The target was Protein ApaG, with the sequence: MRRRRGSDSAAYEARTRDIVVRVFPTYAAEESSPEQGLYLWSYTVEIENHGEETVTLIARRWTITDGFNRVNEVEGSGVVGEQPELKPREAFRYVSNCPLPTPSGAMRGSYQMVTDAGDLFDVAIPEFSLHLPGAAMKLN

The starting binder was a nanobody, numbered here sequentially along its chain: QVQLVESGGGLVQAGGSLRLSCAASGFTVSEYFMAWYRQAPGKEREWVAAIIIDGGRPKYADSVKGRFTISRDNAKNTVYLQMNSLKPEDTAVYYCYVYADREYWGQGTQVTVSA

Co-folded model of the target and the binder:
């Protein structure tokens, strides 16, 4: 699971079976309060069904790591109050938020899906980084 | 702690009816995807019916459409499977399923349909 090569956008992508998940994180400066230890990101998720079966997203699981390597896990039914059904070639897009106590971190996870034939499977969410705008990533 | 307790299985003659119950605790049945699966001896587990939170609209495997009805009673925190016009090929262990913080399965209830 990795960032797309040759793009300067913050698009992150993963494919499981015929399901493609893309994530677009954006720092929400106007909703953040760094002096109070609040750094907020908005992230847009696009989920595309390139298969021939209808799938339903039934649950989500997130692993969130902050800049001190503290790990938070979040699970829940559906996304944004819905359990979206994606017919062949359909897509679903939603926006959600991630608050951190640090100016950097990472998120990864999975969606739990079911086909109309009752086949249960997990769909990977690509790991993506949360950083302030213009900050250089230190790789050392 | 999430628990699922199935009941209502038994022996029934072909053409008869049974109602399975799945009493749930540790979560609210109306807020999660819930389903019934079944497994006959020597066969893979197969989906039977499901109910989702959006609109509560049920879905059914083709083999049971028109004969089985999934429903829920939010006051009793219970999901039901009404099985009518039972056939010998419906003989199986029936499992209740929920996806909450992870997947959970009940221990199953045996349904046996005699010719």
């Amino acid at each position: 699971m990795r960032r797309r090569r040759g793009s300067d956008s913050a698009a992150y992508e993963a494919r499981t079976r015929d399901i493609v998940v893309r994530v677009f994180p954006t720092y929400a400066a106007e909703e953040s309060s760094p002096e109070q230890g609040l750094y907020l990101w908005s992230y847009t998720v696009e989920i595309e069904n390139h298969g021939e079966e209808t799938v339903t997203l039934i649950a989500r699981r997130w692993t969130i790591t902050d800049g001190f390597n503290r790990v938070n896990e979040v699970e829940g039914s559906g996304v944004v109050g819905e359990q979206p059904e994606l017919k062949p070639r359909e897509a679903f897009r939603y926006v959600s938020n991630c608050p951190l106590p640090t100016p950097s971190g990472a998120m990864r996870g999975s969606y739990q899906m079911v086909t109309d034939a009752g086949d249960l499977f997990d769909v990977a969410i690509p790991e993506f980084s949360l950083h302030l705008p213009g900050a250089a990533m230190k790789l050392n | 702690q999430v628990q699922l307790v199935e009941s209502g299985g038994g022996l029934v003659q072909a053409g008869g009816s049974l109602r399975l119950s799945c009493a749930a605790s540790g979560f609210t049945v109306s807020e999660y995807f819930m389903a019934w699966y079944r497994q006959a001896p020597g066969k893979e587990r197969e989906w039977v019916a499901a109910i989702i939170i959006d609109g509560g609209r049920p879905k059914y495997a083709d083999s049971v459409k028109g004969r089985f009805t999934i429903s829920r009673d939010n006051a009793k925190n219970t999901v039901y499977l009404q099985m009518n016009s039972l056939k010998p090929e419906d003989t199986a262990v029936y499992y209740c399923y929920v996806y909450a913080d992870r997947e959970y399965w009940g221990q199953g209830t045996q349904v046996t349909v005699s010719a």

All structures and effects on binding described here were computed, and none has been tested experimentally.

The first candidate carried F33→M in the binder's CDR1, and was predicted to grip the target far more loosely than the starting sequence. The phenylalanine ring had rested against target I58 and V114, whereas with methionine no reliable binding pose emerged. Methionine is also hydrophobic, so this patch probably needed the broad, rigid face of a ring. The starting design remained the parent sequence.

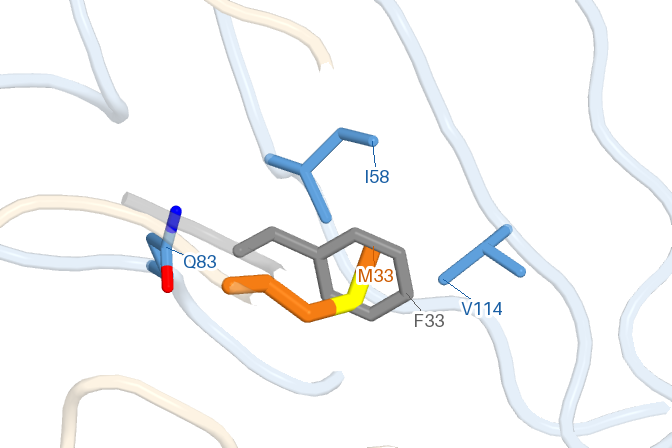
F33→M laid onto the earlier pose near target I58, Q83 and V114, with the old side chain gray, the new one orange and target residues blue. The close-ups each come from a single predicted structure, whose polar contacts are dashed; the text goes by what most predictions agree on, which may be fewer bonds.

There was reason to expect that D54→Y, in CDR2, made binding stronger. The aspartate had only grazed target Q83. Tyrosine lay against target S77, G81, E82 and Q83 and made a backbone hydrogen bond with Q83, while binder I52 also reached Q83 and binder Y32 left S77. A large ring plausibly covered this loop better than a short acid, which may also have been repelled by target E82. The change was carried forward.

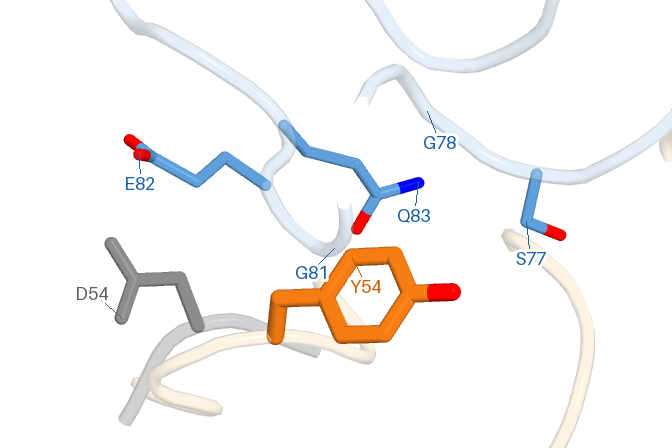
D54→Y with target S77, G78, G81, E82 and Q83.

The predicted effect of combining I52→L in CDR2 with R102→G in CDR3 was favorable. Leucine kept the contact with target Q83 and added target T56, while glycine gave up the arginine's marginal contact with target R61. Binder Y99 gained a hydrogen bond to target Q112, and binder Y54 stopped packing against target S77. Either a better fit at position 52 or the removal of a positive charge near R61 could have helped. Both changes entered the parent sequence.

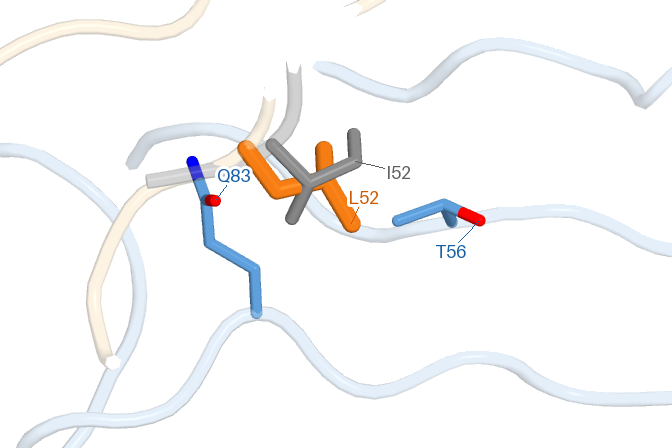
I52→L with target T56 and Q83.

With L52→G and Y54→H together, the binder was predicted to bind much worse. Leucine had touched target T56 and Q83, and tyrosine had covered target G81, E82 and Q83 while hydrogen bonding to the backbone of S77. The candidate had no dependable pose. Removing one side chain and shrinking another probably stripped too much surface from CDR2, although the blame could not be divided.

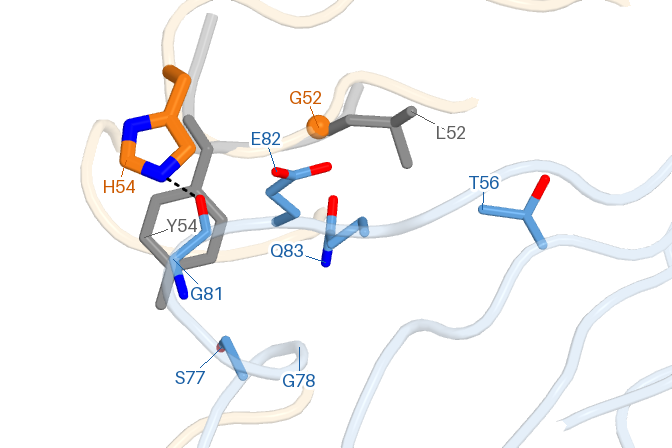
Y54→H and L52→G with target T56, S77, G78 and G81 to Q83.

The pair L52→I and Y54→L left a far weaker binder in the prediction. The model could no longer place it with confidence, although both new side chains were hydrophobic. Leucine at 54 lacked the flat ring that had lain along target G81 to Q83, and isoleucine at 52 branched closer to the backbone than the leucine that had reached target T56. Either difference might have mattered, and neither change was kept.

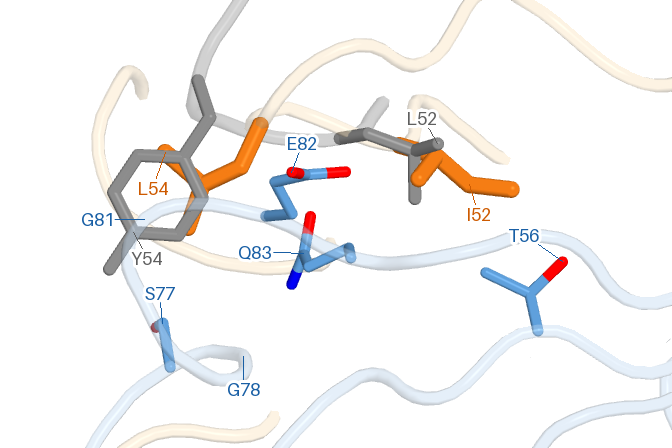
Y54→L and L52→I with target T56, S77, G78 and G81 to Q83.

Once F33→Y was made, the binder was expected to hold the target more tightly than the parent sequence did. The ring still sat on target I58 and V114, and the differences appeared elsewhere. Binder I53 reached target E82, and binder Y99 and E103 replaced Y97 against target L120, while binder Y54 lost its hydrogen bond to target S77 and its packing on Q83. The added hydroxyl had no evident partner, so the gain may have come from a small reseating of the interface. Y33 was retained.

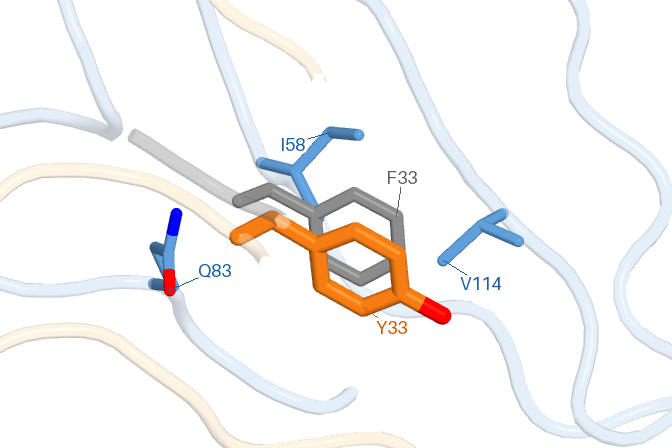
F33→Y with target I58, Q83 and V114.

Modeling gave reason to expect that Y33→R made binding much weaker. Where tyrosine had covered target I58 and V114, arginine yielded no credible complex. A flexible, charged side chain is costly to bury against nonpolar groups, and it presumably made a poor substitute for the ring.

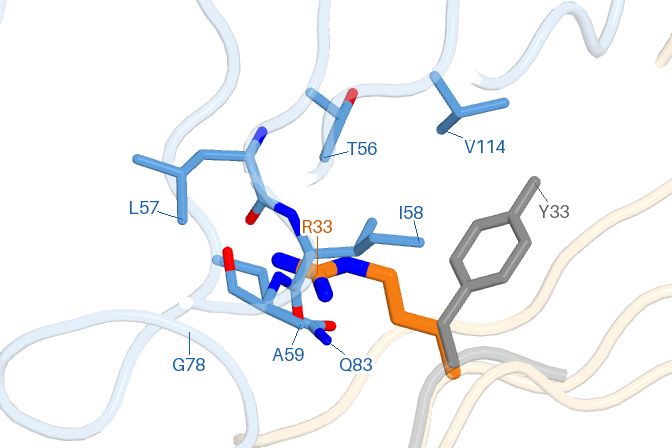
Y33→R laid onto the earlier pose, with target residues including I58, Q83 and V114.

For I53→V in CDR2 together with D101→G in CDR3, the computed effect on binding was essentially null. Valine preserved the backbone hydrogen bond and packing with target Q83 but lost E82. Glycine kept the backbone hydrogen bond to target R61 and added one to E75. Binder Y54 recovered contacts with target S77 and Q83, while binder Y99 and E103 left target L120. Gains and losses may have canceled, and main-chain bonds can survive a change of side chain. The parent sequence stayed as it was.

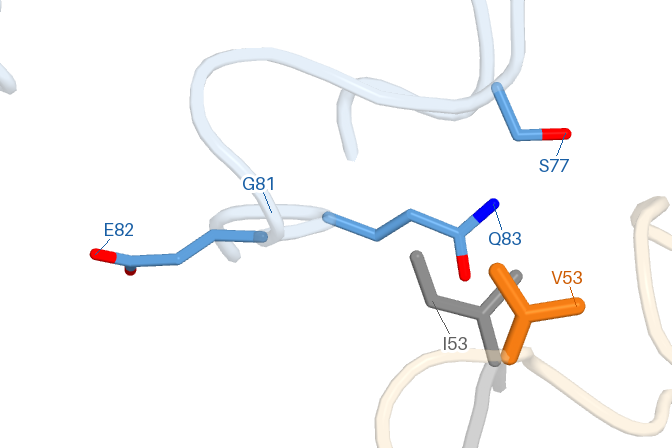
I53→V with target S77, G81, E82 and Q83.

With Y33→H, the model indicated that the binder would bind far worse. No convincing pose remained to replace the tyrosine's packing on target I58 and V114. Histidine is aromatic but smaller and more polar, which suggested that the patch required a larger, mostly nonpolar ring of the kind phenylalanine and tyrosine share.

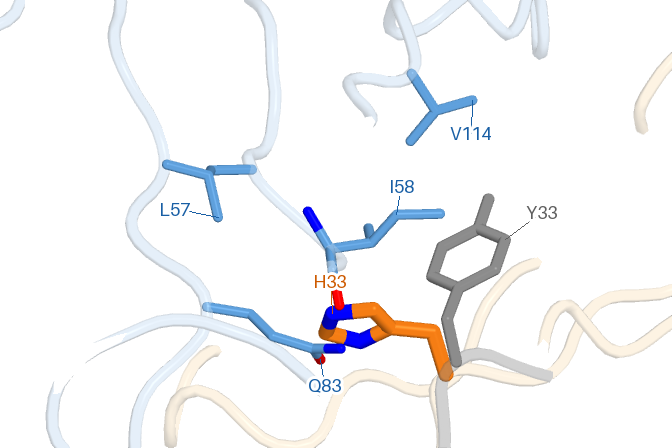
Y33→H laid onto the earlier pose, with target L57, I58, Q83 and V114.

In CDR3, E103→W left the binder much weaker by prediction. The glutamate had lain against target L120, and tryptophan might have seemed a natural partner for a leucine, yet the candidate found no reliable pose. The bulky indole may have crowded this site or disturbed the binder's loop.

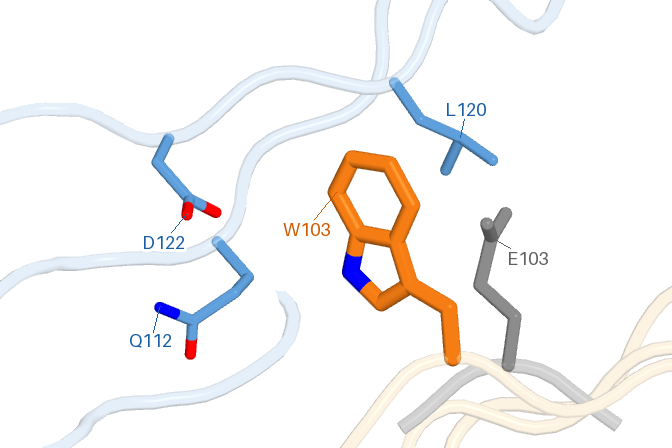
E103→W with target Q112, L120 and D122.

Once L52→I was made on its own, the predicted grip was far looser than that of the parent sequence. Leucine had packed against target T56, whereas isoleucine touched Q83 instead. Binder Y99 and E103 lost target L120, and binder I53 lost target E82. New contacts from binder Y54 to target Q83, K59 to T56 and Y97 to L120 evidently did not compensate. Since the two side chains are isomers, the result pointed to shape, and it supported a role for leucine in the earlier gain with R102→G.

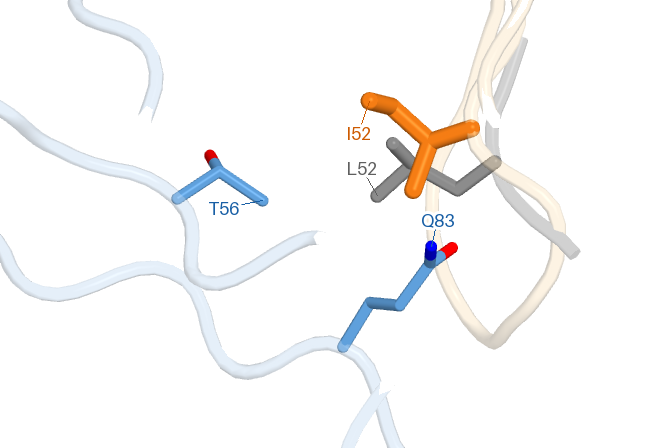
L52→I with target T56 and Q83.

There were grounds to expect that E31→R in CDR1, with Y97→S in CDR3, made binding weaker. Position 31 kept its backbone hydrogen bond to target S77 despite the charge reversal, while serine lost the tyrosine's light touch on target L120. Binder Y54 regained target S77 and Q83, and binder I53 lost target E82. These modest shifts did not clearly explain the decline or identify the change responsible.

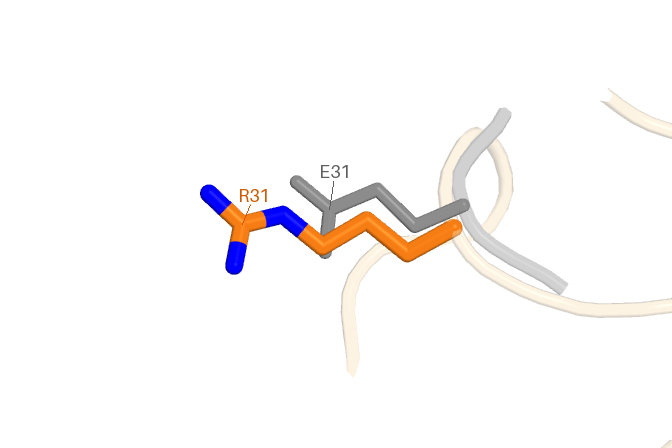
E31→R, with no target residue close enough to be drawn.

The modeled effect of Y99→V, in CDR3, was strongly unfavorable. This tyrosine had packed against target I58, A59, Q112 and L120 and hydrogen bonded to R61. With valine, the binder could not be placed reliably. A short, branched side chain could presumably neither span those strand residues nor supply the polar tip.

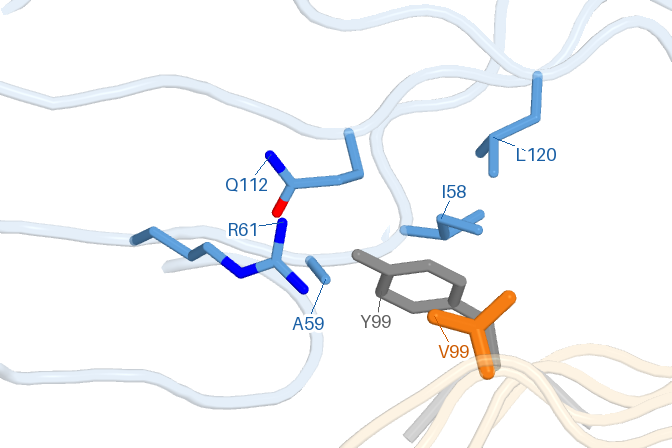
Y99→V laid onto the earlier pose, with target I58, A59, R61, Q112 and L120.

With E103→D, the binder was computed to bind worse. Aspartate retained the charge but, being one methylene shorter, only brushed target L120. Binder Y99 also lost L120, and binder Y97 moved against it. The glutamate's reach therefore seemed to matter, since its charge alone was not enough.

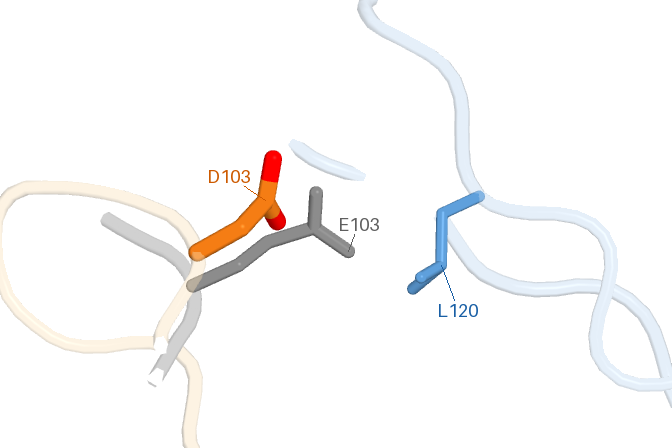
E103→D with target L120.

Together, K59→V in CDR2 and Y99→W in CDR3 left what was predicted to be a far weaker binder. Lysine had formed salt bridges with target E85 and D116, which valine cannot make. Tryptophan was bulkier than the tyrosine that had fitted among target I58, A59, Q112 and L120, and lacked a hydroxyl to offer R61. No trustworthy pose emerged, and either change could have been the cause.

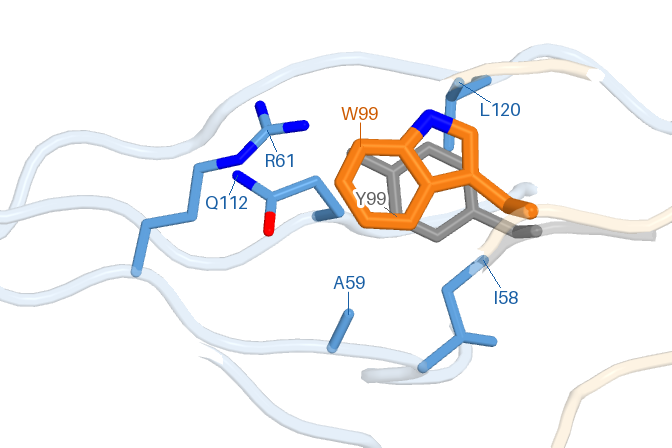
Y99→W laid onto the earlier pose, with target I58, A59, R61, Q112 and L120.

Once E103→N was made, the binder was expected to hold on more loosely than the parent sequence. Asparagine made no lasting contact with the target. Binder Y97 again displaced Y99 at target L120, binder I53 lost target E82, and binder K59 gained a hydrogen bond to target T56. Binder D101 also came close to the like-charged target E75. As with aspartate, the side chain was probably too short to rest on L120.

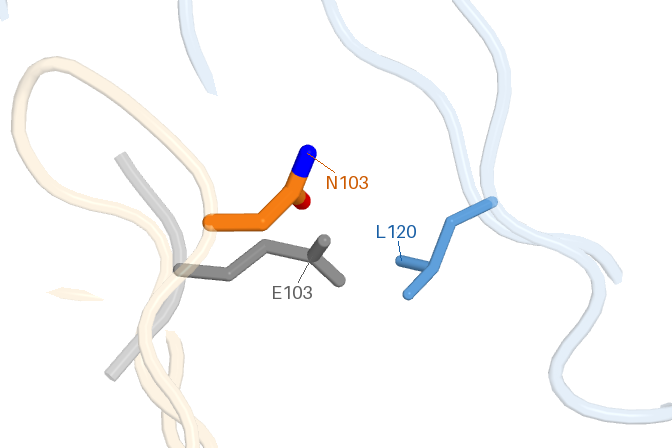
E103→N with target L120.

The calculations suggested that R57→A, in CDR2, made binding stronger. Neither arginine nor alanine had a persistent contact with the target. Binder Y54 regained its hydrogen bond to the backbone of target S77 and its packing on Q83, while binder I53 lost target E82. The same shifts had occurred in candidates that did not improve, so they did not account for the gain, which may have been an indirect effect on the loop. A57 joined the parent sequence.

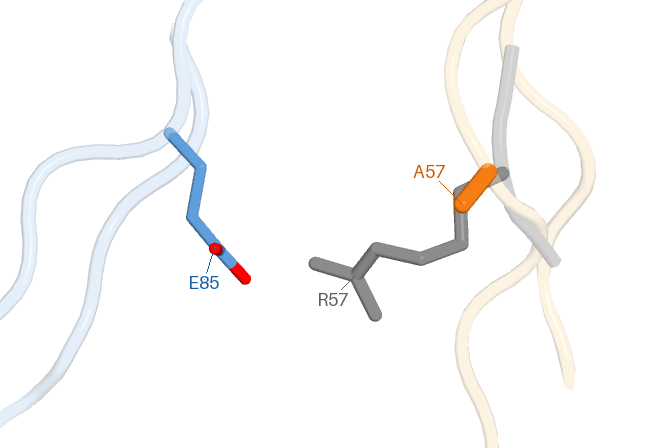
R57→A with target E85.

The predicted effect of E31→Y combined with E103→D was strongly unfavorable. Position 31 again kept its backbone hydrogen bond to target S77, and the new ring added no contact. Aspartate only skimmed target L120, where binder Y97 once more replaced Y99. The decline exceeded that seen with E103→D alone, hinting at a cost from Y31, but the parent sequence had changed in between. Neither change was kept.

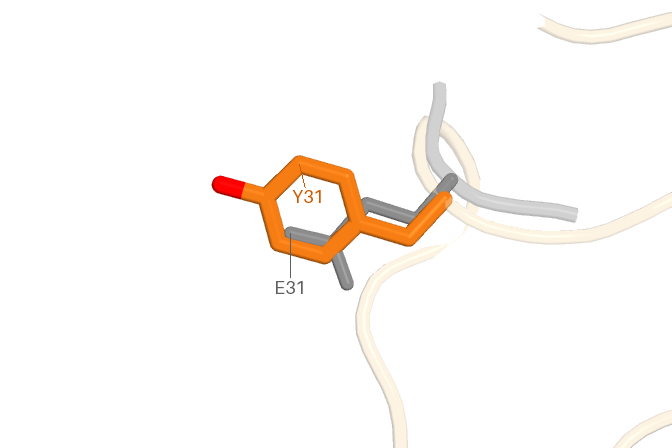
E31→Y, with no target residue close enough to be drawn.

The best design combined F33→Y, I52→L, D54→Y, R57→A and R102→G. It had a confidently modeled interface and was predicted to bind far better than the starting nanobody. Its sequence was: QVQLVESGGGLVQAGGSLRLSCAASGFTVSEYYMAWYRQAPGKEREWVAAILIYGGAPKYADSVKGRFTISRDNAKNTVYLQMNSLKPEDTAVYYCYVYADGEYWGQGTQVTVSA

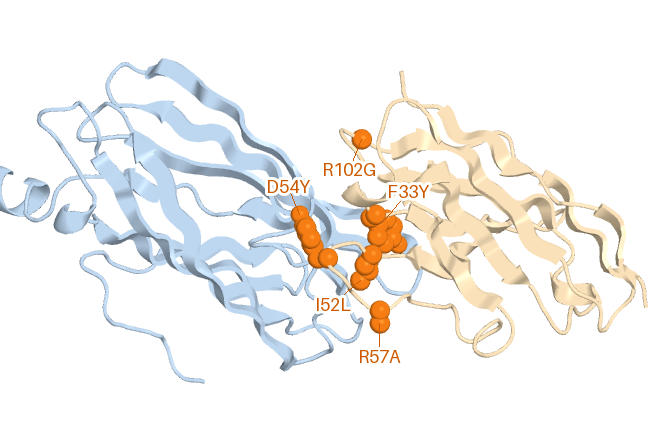
The final complex, with the target pale blue, the binder pale orange and the side chains that differ from the start as orange spheres.

The predictions favored a binder that met ApaG with well-fitted aromatic rings. Position 33 needed a six-membered ring over target I58 and V114, preferably tyrosine. Tyrosine was also favored at 54, along the target loop from G81 to Q83, and at 99, where it spanned target I58, A59, Q112 and L120 and bonded to R61. Leucine suited position 52 against target T56, and glutamate suited 103 against target L120. Alanine was preferred to arginine at 57, while glycine at 102 was never assessed alone.

The remaining modeled contacts came from binder K59, paired with target E85 and D116, from backbone hydrogen bonds of binder E31 and I53 to target S77 and Q83, and from the binder's framework residues Y37 and W47 on the target's D116 to G118 turn. Their side chains were not tested individually. The predictions argued against methionine, arginine or histidine at 33, isoleucine at 52, valine at 99, and either shorter or much bulkier residues at 103. At these positions, a similar charge or hydrophobicity did not make up for a different shape.